User: What is the target?

Expert: SecB from Pseudomonadota, a bacterial chaperone that keeps proteins unfolded for export.

User: Here is its sequence: MSMQSPEGGPPPADSPHLRVIAQYVKELSFRNPMAATSARAADAQPTIDMGVEVKSRPIGDAGDAYEVDLHISVDAKRDDQAMFSVDLTYSGLFQFMNVQQSDVEPLLWIECPRLLFPFSRQILAEITREGGYPPLLINPIDFTPLYWAELREREAKGAPVDFQQPNPFGEPR

And the starting 63-residue minibinder: MLYRITYMNEEYAKEAEKLFKENGREVIRKDNIIYINAESWQEFLDYLAEAGAYQGVIDLQQV

Here is the predicted structure of the unmutated complex.
């Protein structure tokens, strides 16, 4: 069957909609203590330690917009000496329409960071290249287990039992 | 049902089109917009994740 391309008409009134209003670097910090010696290190194979965190907050009074922060930290070492470090918060302003309340948090923790990730990856590659290193190309991040870990942490801290584990199965994909 | 993905520009949409096709999904691109069929919103999101076609997305909507 061939797919038919629509040529207009408004979307159905009740259809779900996710809009990216804006994306931006909220914070970027780069430290390069080995800069003077890095040009000489032809065989330097750094150890990379990476951290990822997602945070979100509502924006405005209408209840349909959120800022999502994708925070990525990178610490590179060679022989236990600090080589470089990056702290990047790449953020987006998102609007949801016709989205069920129960779906908002998974969108913020999973889909929104997926949308932010490609630009954050480009920024990390560029800043490390400008630091005199081969560009750092981080692997894709799976945000689903990150969200499940956050839910488990809330439950361990005695959060209300109103949330059940909505999906106890393993990580698909 | 038909879903629409709007990208910042045509170049992002061309890359996304390639990614969908590499994953065996039929799509139609018009300039900076991609159309794809799915049985539900969740299936649409799953196709997007499968392709990794996130770069440059500014709008996701059922049409």

Where does it sit?

Expert: The binder's last strand pairs with the target strand around L18 and V20. Other parts meet the target's N-terminal tail and a helical surface from E111 to Q122. Every structure and binding change here is computed from predicted interfaces, not measured.

User: Each trial is compared with the parent, the best design so far. The first is M8→K, in a binder loop where methionine rests against target F119. Would you keep it or drop it?

Expert: Drop it; predicted binding suffers badly. The model cannot place the variant reliably. A charged lysine is probably a poor substitute for a greasy side chain beside an aromatic ring.

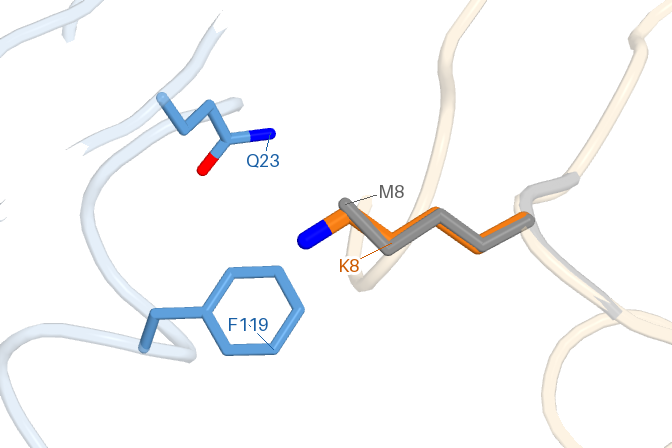
M8→K overlaid on the parent's pose near target Q23 and F119, with the old side chain gray, the new one orange and target residues blue. These views use one predicted model apiece and draw its polar contacts as dashes; the description keeps to bonds found in a majority of the models.

User: N37, in the binder's third strand, only grazes target M3. Which way does binding move with N37→W?

Expert: Sharply downward in the prediction, with no dependable binding arrangement. Tryptophan may be too bulky here, though such a faint original contact explains little.

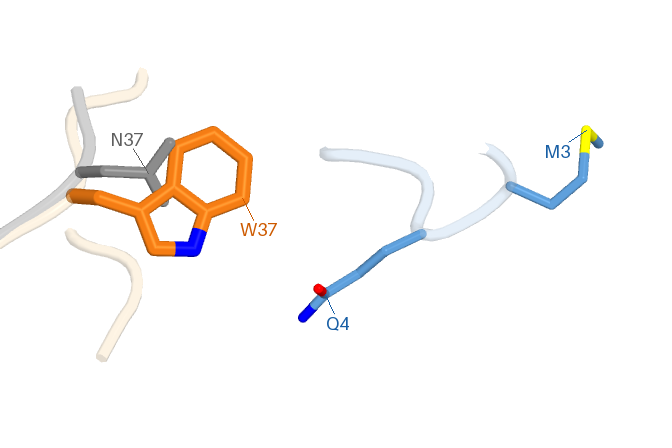
N37→W beside target M3 and Q4.

User: Next come G52→E and V57→L, both in a binder loop. The glycine has no lasting target contact, and the valine leans on target L115. Keep, cut or indifferent?

Expert: Keep; predicted binding improves, and this becomes the parent. E52 lies against target P118 and forms a salt bridge with R121, while L57 just brushes target V20 and L115. Binder D46 gains a salt bridge to target R114, and binder Y54 takes over from M8 and Y12 against target F119. Pairing acids with arginines plausibly helps, but neither replacement is tested alone.

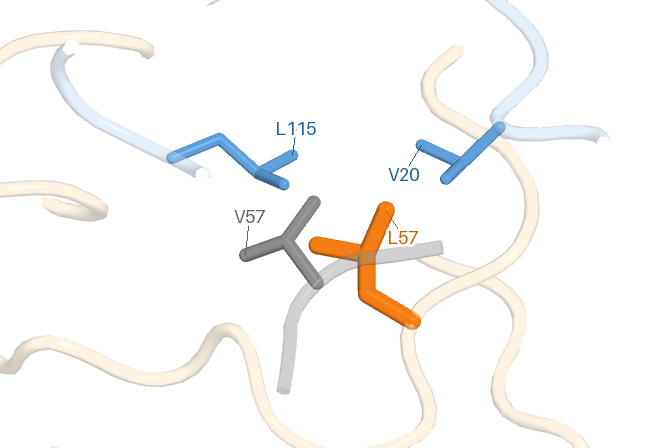
V57→L with target V20 and L115.

User: L60, in the binder's last strand, makes backbone hydrogen bonds with target L18. What is your verdict on L60→I?

Expert: Strongly unfavourable for predicted binding; no convincing complex emerges. Isoleucine offers the same backbone groups, so the contacts leave this unexplained. Its branch next to the backbone may fit poorly.

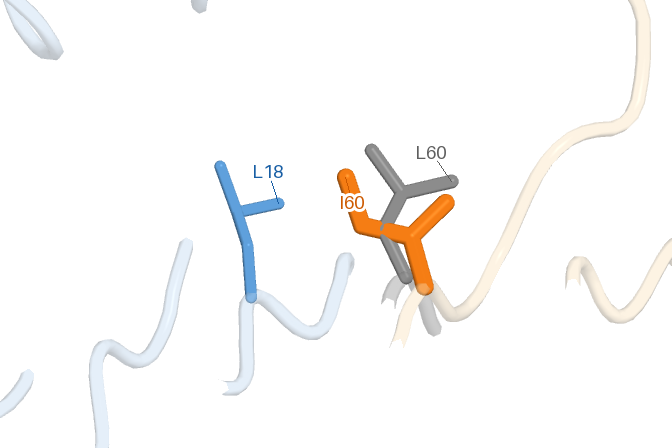
L60→I next to target L18.

User: Now I33→E with L45→S. I33, in the binder's third strand, makes no regular target contact; L45, in its second helix, touches target E111 and F169. Plainly, does the pair help or harm?

Expert: It helps, by the prediction, and both replacements carry forward. S45 hydrogen-bonds to target E111 and R114, while E33 stays off the interface. Binder W41 loses target P16, and binder Y54 loses target R114. A small hydroxyl probably suits these charged neighbours better than leucine does, although E33 could contribute indirectly.

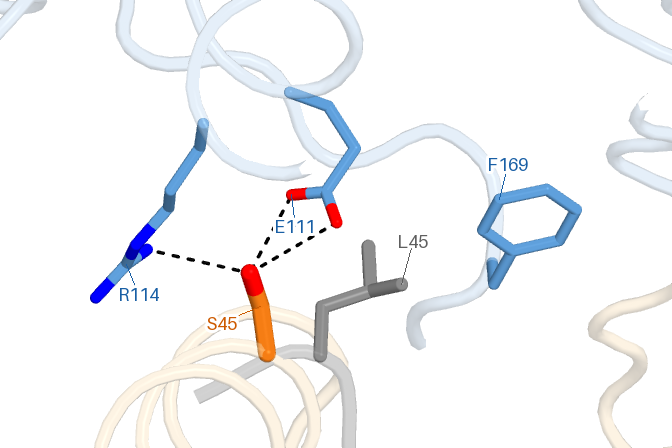
L45→S among target E111, R114 and F169.

User: In the binder's first strand, Y3 has no persistent target contact and R4 skims target P11. Would you keep Y3→W with R4→M, or drop them?

Expert: Drop them; modelled binding weakens. W3 reaches target F169 and binder Y54 regains target R114, but M4 has no stable partner. Added contact does not ensure a gain, and either replacement could be responsible.

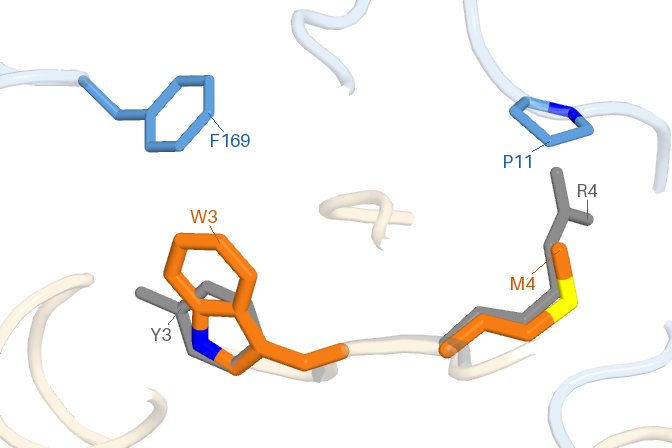
Y3→W and R4→M with target P11 and F169.

User: A49, in the binder's second helix, sits against target R114, and binder E52 has its salt bridge to target R121. What direction do you expect for A49→V with E52→I?

Expert: Steeply downward; the prediction no longer settles on a bound position. Isoleucine cannot make the salt bridge, and valine is less comfortable in a helix than alanine. Either could matter.

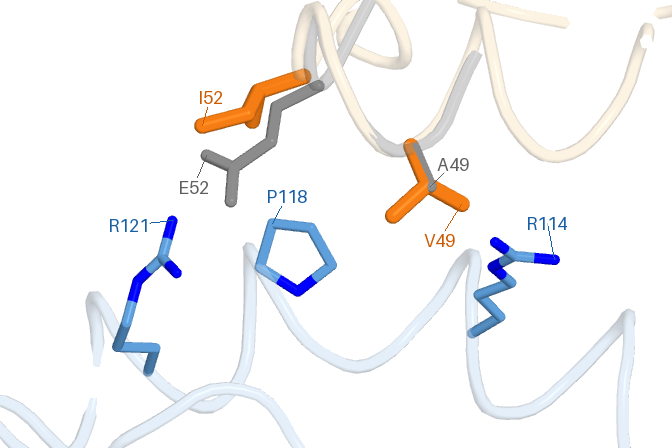
E52→I and A49→V superimposed on the parent's pose, with target R114, P118 and R121.

User: Binder Y54, in a loop, covers target L115, P118 and F119. Your call on Y54→V: keep, cut or indifferent?

Expert: Cut; computed binding is much worse, and the binder's placement becomes uncertain. Valine is hydrophobic, but probably too short to span the patch that the ring covers.

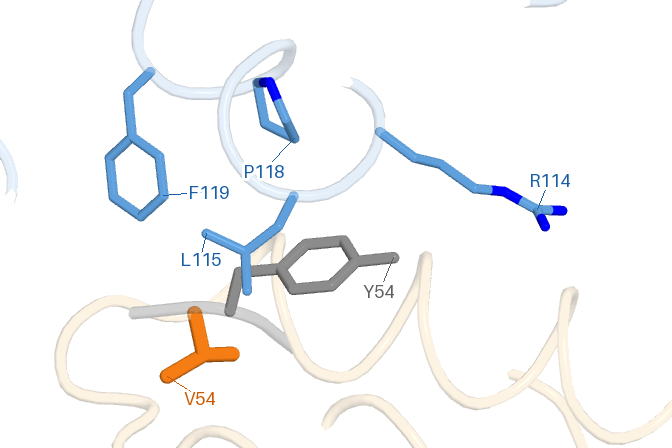
Y54→V overlaid on the parent's pose, with target R114, L115, P118 and F119.

User: W41, in the binder's second helix, contacts target E111, P168 and F169. What verdict would you give W41→Y?

Expert: Neutral; predicted binding is about level, so the parent keeps tryptophan. Y41 retains those neighbours, adds target P166, and hydrogen-bonds to target E111 and, through its backbone, E171. Binder Y3 also reaches target F169 and E171. Either ring seems adequate, and the extra contacts with the target's C-terminal tail bring no clear benefit.

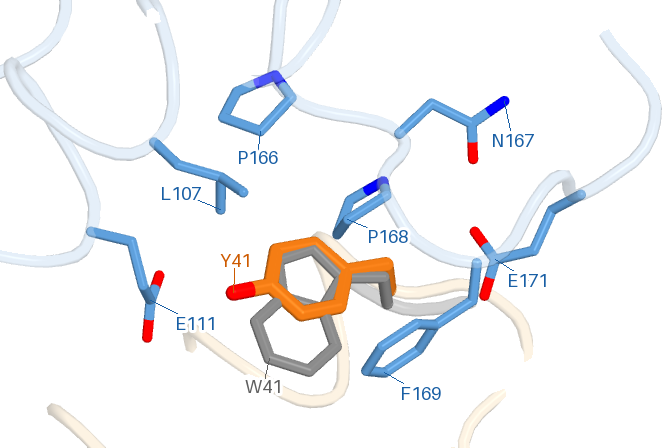
W41→Y with target L107, E111, P166, P168, F169 and E171.

User: Take A49→D with E52→Y, where the binder's alanine meets target R114 and its glutamate pairs with target R121. Helpful or harmful?

Expert: Very harmful to predicted binding. D49 touches R114 without forming a salt bridge, and Y52 rests on target P118 with the R121 pairing gone. That loss may be costly, as may aspartate within a helix. An acid beside an arginine does not necessarily pair with it.

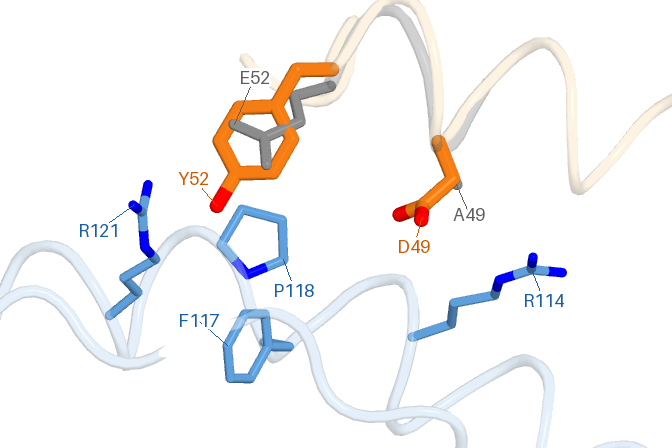
E52→Y and A49→D with target R114, F117, P118 and R121.

User: In the binder's last strand, I58 and L60 bond backbone to backbone with target V20 and L18, respectively. Keep or drop I58→P with L60→P?

Expert: Drop them; expected binding falls greatly, with no credible docked structure. Proline lacks the backbone NH and restricts the chain's shape, so it probably disrupts the strand pairing.

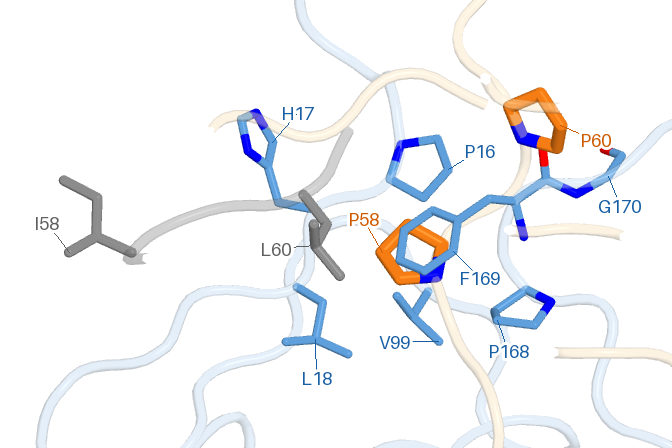
L60→P and I58→P laid over the parent's pose, with target residues including P16, H17 and L18.

User: E26, in a binder loop, touches target M3. Which way does E26→S take binding?

Expert: Far downward, in the model. S26 has no consistent target contact, and binder D59 loses its salt bridge to target R19. The effect may be indirect, since the small local change hardly accounts for its size.

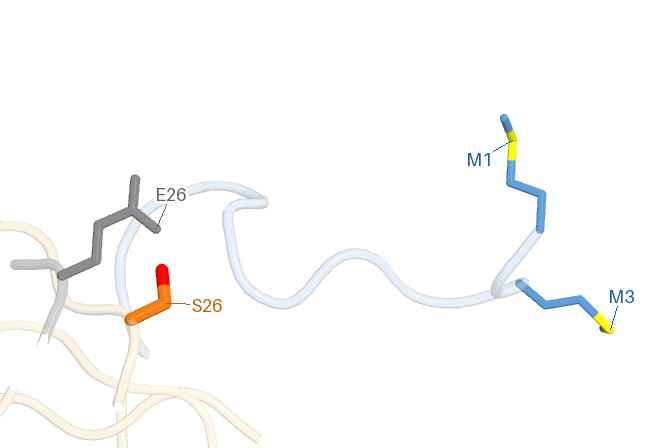
E26→S near target M1 and M3.

User: Consider E52→Y with Q61→L. Binder E52 pairs with target R121, while Q61, in the binder's last strand, lies against target H17 and hydrogen-bonds to it. Keep, cut or indifferent?

Expert: Cut; predicted binding worsens greatly, and no trustworthy complex forms. Tyrosine lacks the charge and leucine lacks the hydrogen-bonding amide. Both losses are plausible causes, and this trial cannot separate them.

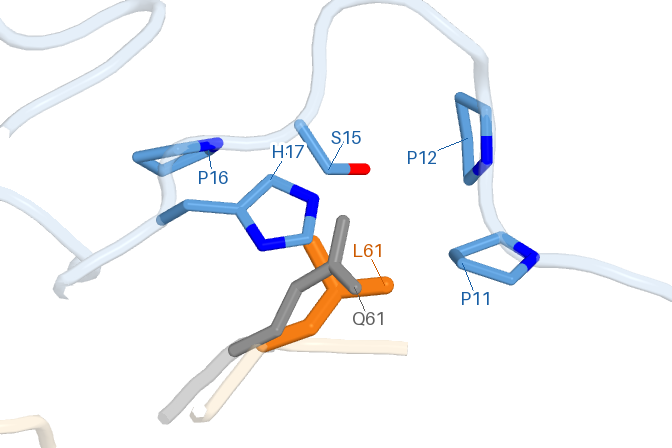
Q61→L superimposed on the parent's pose, with target P11, P12, S15, P16 and H17.

User: Binder A49, in the second helix, rests against target R114. Your verdict on A49→Y?

Expert: Strongly favourable; predicted binding rises greatly, making this the parent. Y49 lies against target R114, F117 and P140 and hydrogen-bonds to the backbone of I141. Binder Y54 regains target R114 and binder Q62 settles against target P16, while binder W41 leaves target F169. The ring apparently fills space that alanine leaves empty, with its hydroxyl anchoring the far end. Valine and aspartate lack that reach.

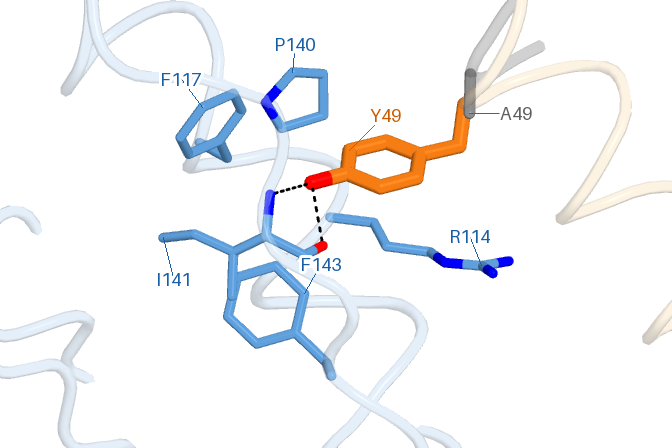
A49→Y with target R114, F117, P140, I141 and F143.

User: Y35, in the binder's third strand, leans on target P6, and binder Y54 covers target R114, L115, P118 and F119. Do Y35→R and Y54→N together help or harm?

Expert: They harm predicted binding, so the parent stays. R35 only brushes target G8 and G9. N54 keeps target P118 and F119 and hydrogen-bonds to the backbone of L115, but loses R114. Binder W41 also loses its hydrogen bond to target E111. Reduced aromatic packing is a likely cause, consistent with Y54→V, though the blame cannot be divided.

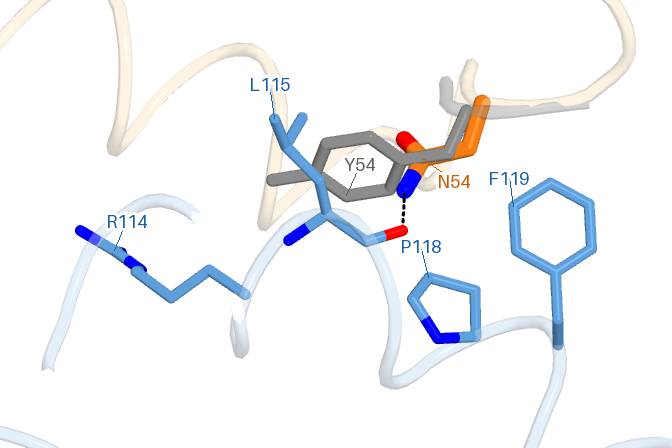
Y54→N with target R114, L115, P118 and F119.

User: Binder E26 lightly touches target M1 and M3. Binder Y49 contacts target R114, F117 and P140 and bonds to the I141 backbone. Would you keep or drop E26→M with Y49→L?

Expert: Drop them; computed binding suffers heavily. The binder shifts, M26 makes no lasting contact, and L49 meets target P118 instead. Binder E52 loses target P118 and R121, and binder Y54 loses target R114. Losing tyrosine's reach and hydroxyl probably matters, but E26→S alone is also predicted to be damaging, so either replacement could contribute.

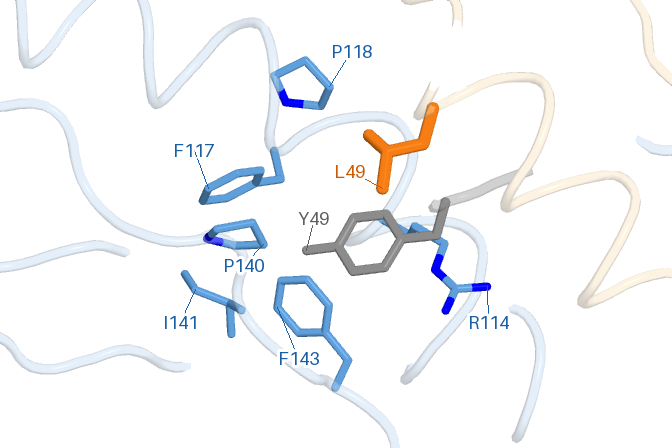
Y49→L with target R114, F117, P118, P140, I141 and F143.

User: Which design is best overall?

Expert: The one carrying I33→E, L45→S, A49→Y, G52→E and V57→L. It is predicted to bind far better than the start, with a confidently modelled interface.

Its sequence: MLYRITYMNEEYAKEAEKLFKENGREVIRKDNEIYINAESWQEFSDYLYEAEAYQGLIDLQQV

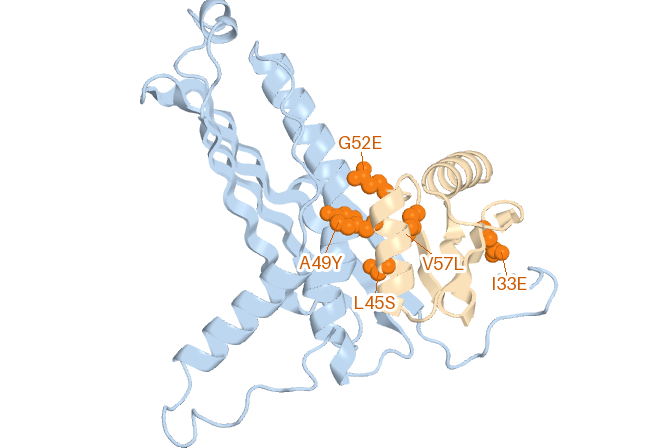
The whole final complex, with the target pale blue, the binder pale orange and side chains that differ from the start as orange spheres.

User: So what does this target want from a binder?

Expert: The predictions favour aromatic rings on the target's helical surface. Tyrosine at binder position 49, reaching target F117, P140 and the I141 backbone, is the clearest single gain. Tyrosine at binder 54 covers target L115, P118 and F119, and binder 41 accepts tryptophan or tyrosine.

Around those rings, they favour polar partners for the target's charges: binder S45 for E111 and R114, binder D46 for R114, and binder E52 for R121. That evidence comes from combined replacements. They also favour an intact binder strand from I58 to Q62, paired along target P16 to V20, with D59 facing target R19 and Q61 bonding to target H17.

They argue against proline in that strand, isoleucine at binder 60, shrinking either anchoring tyrosine, and removing the charge at binder 52. Even light contacts deserve care: lysine at binder 8, serine at 26 and tryptophan at 37 each sharply reduce predicted binding.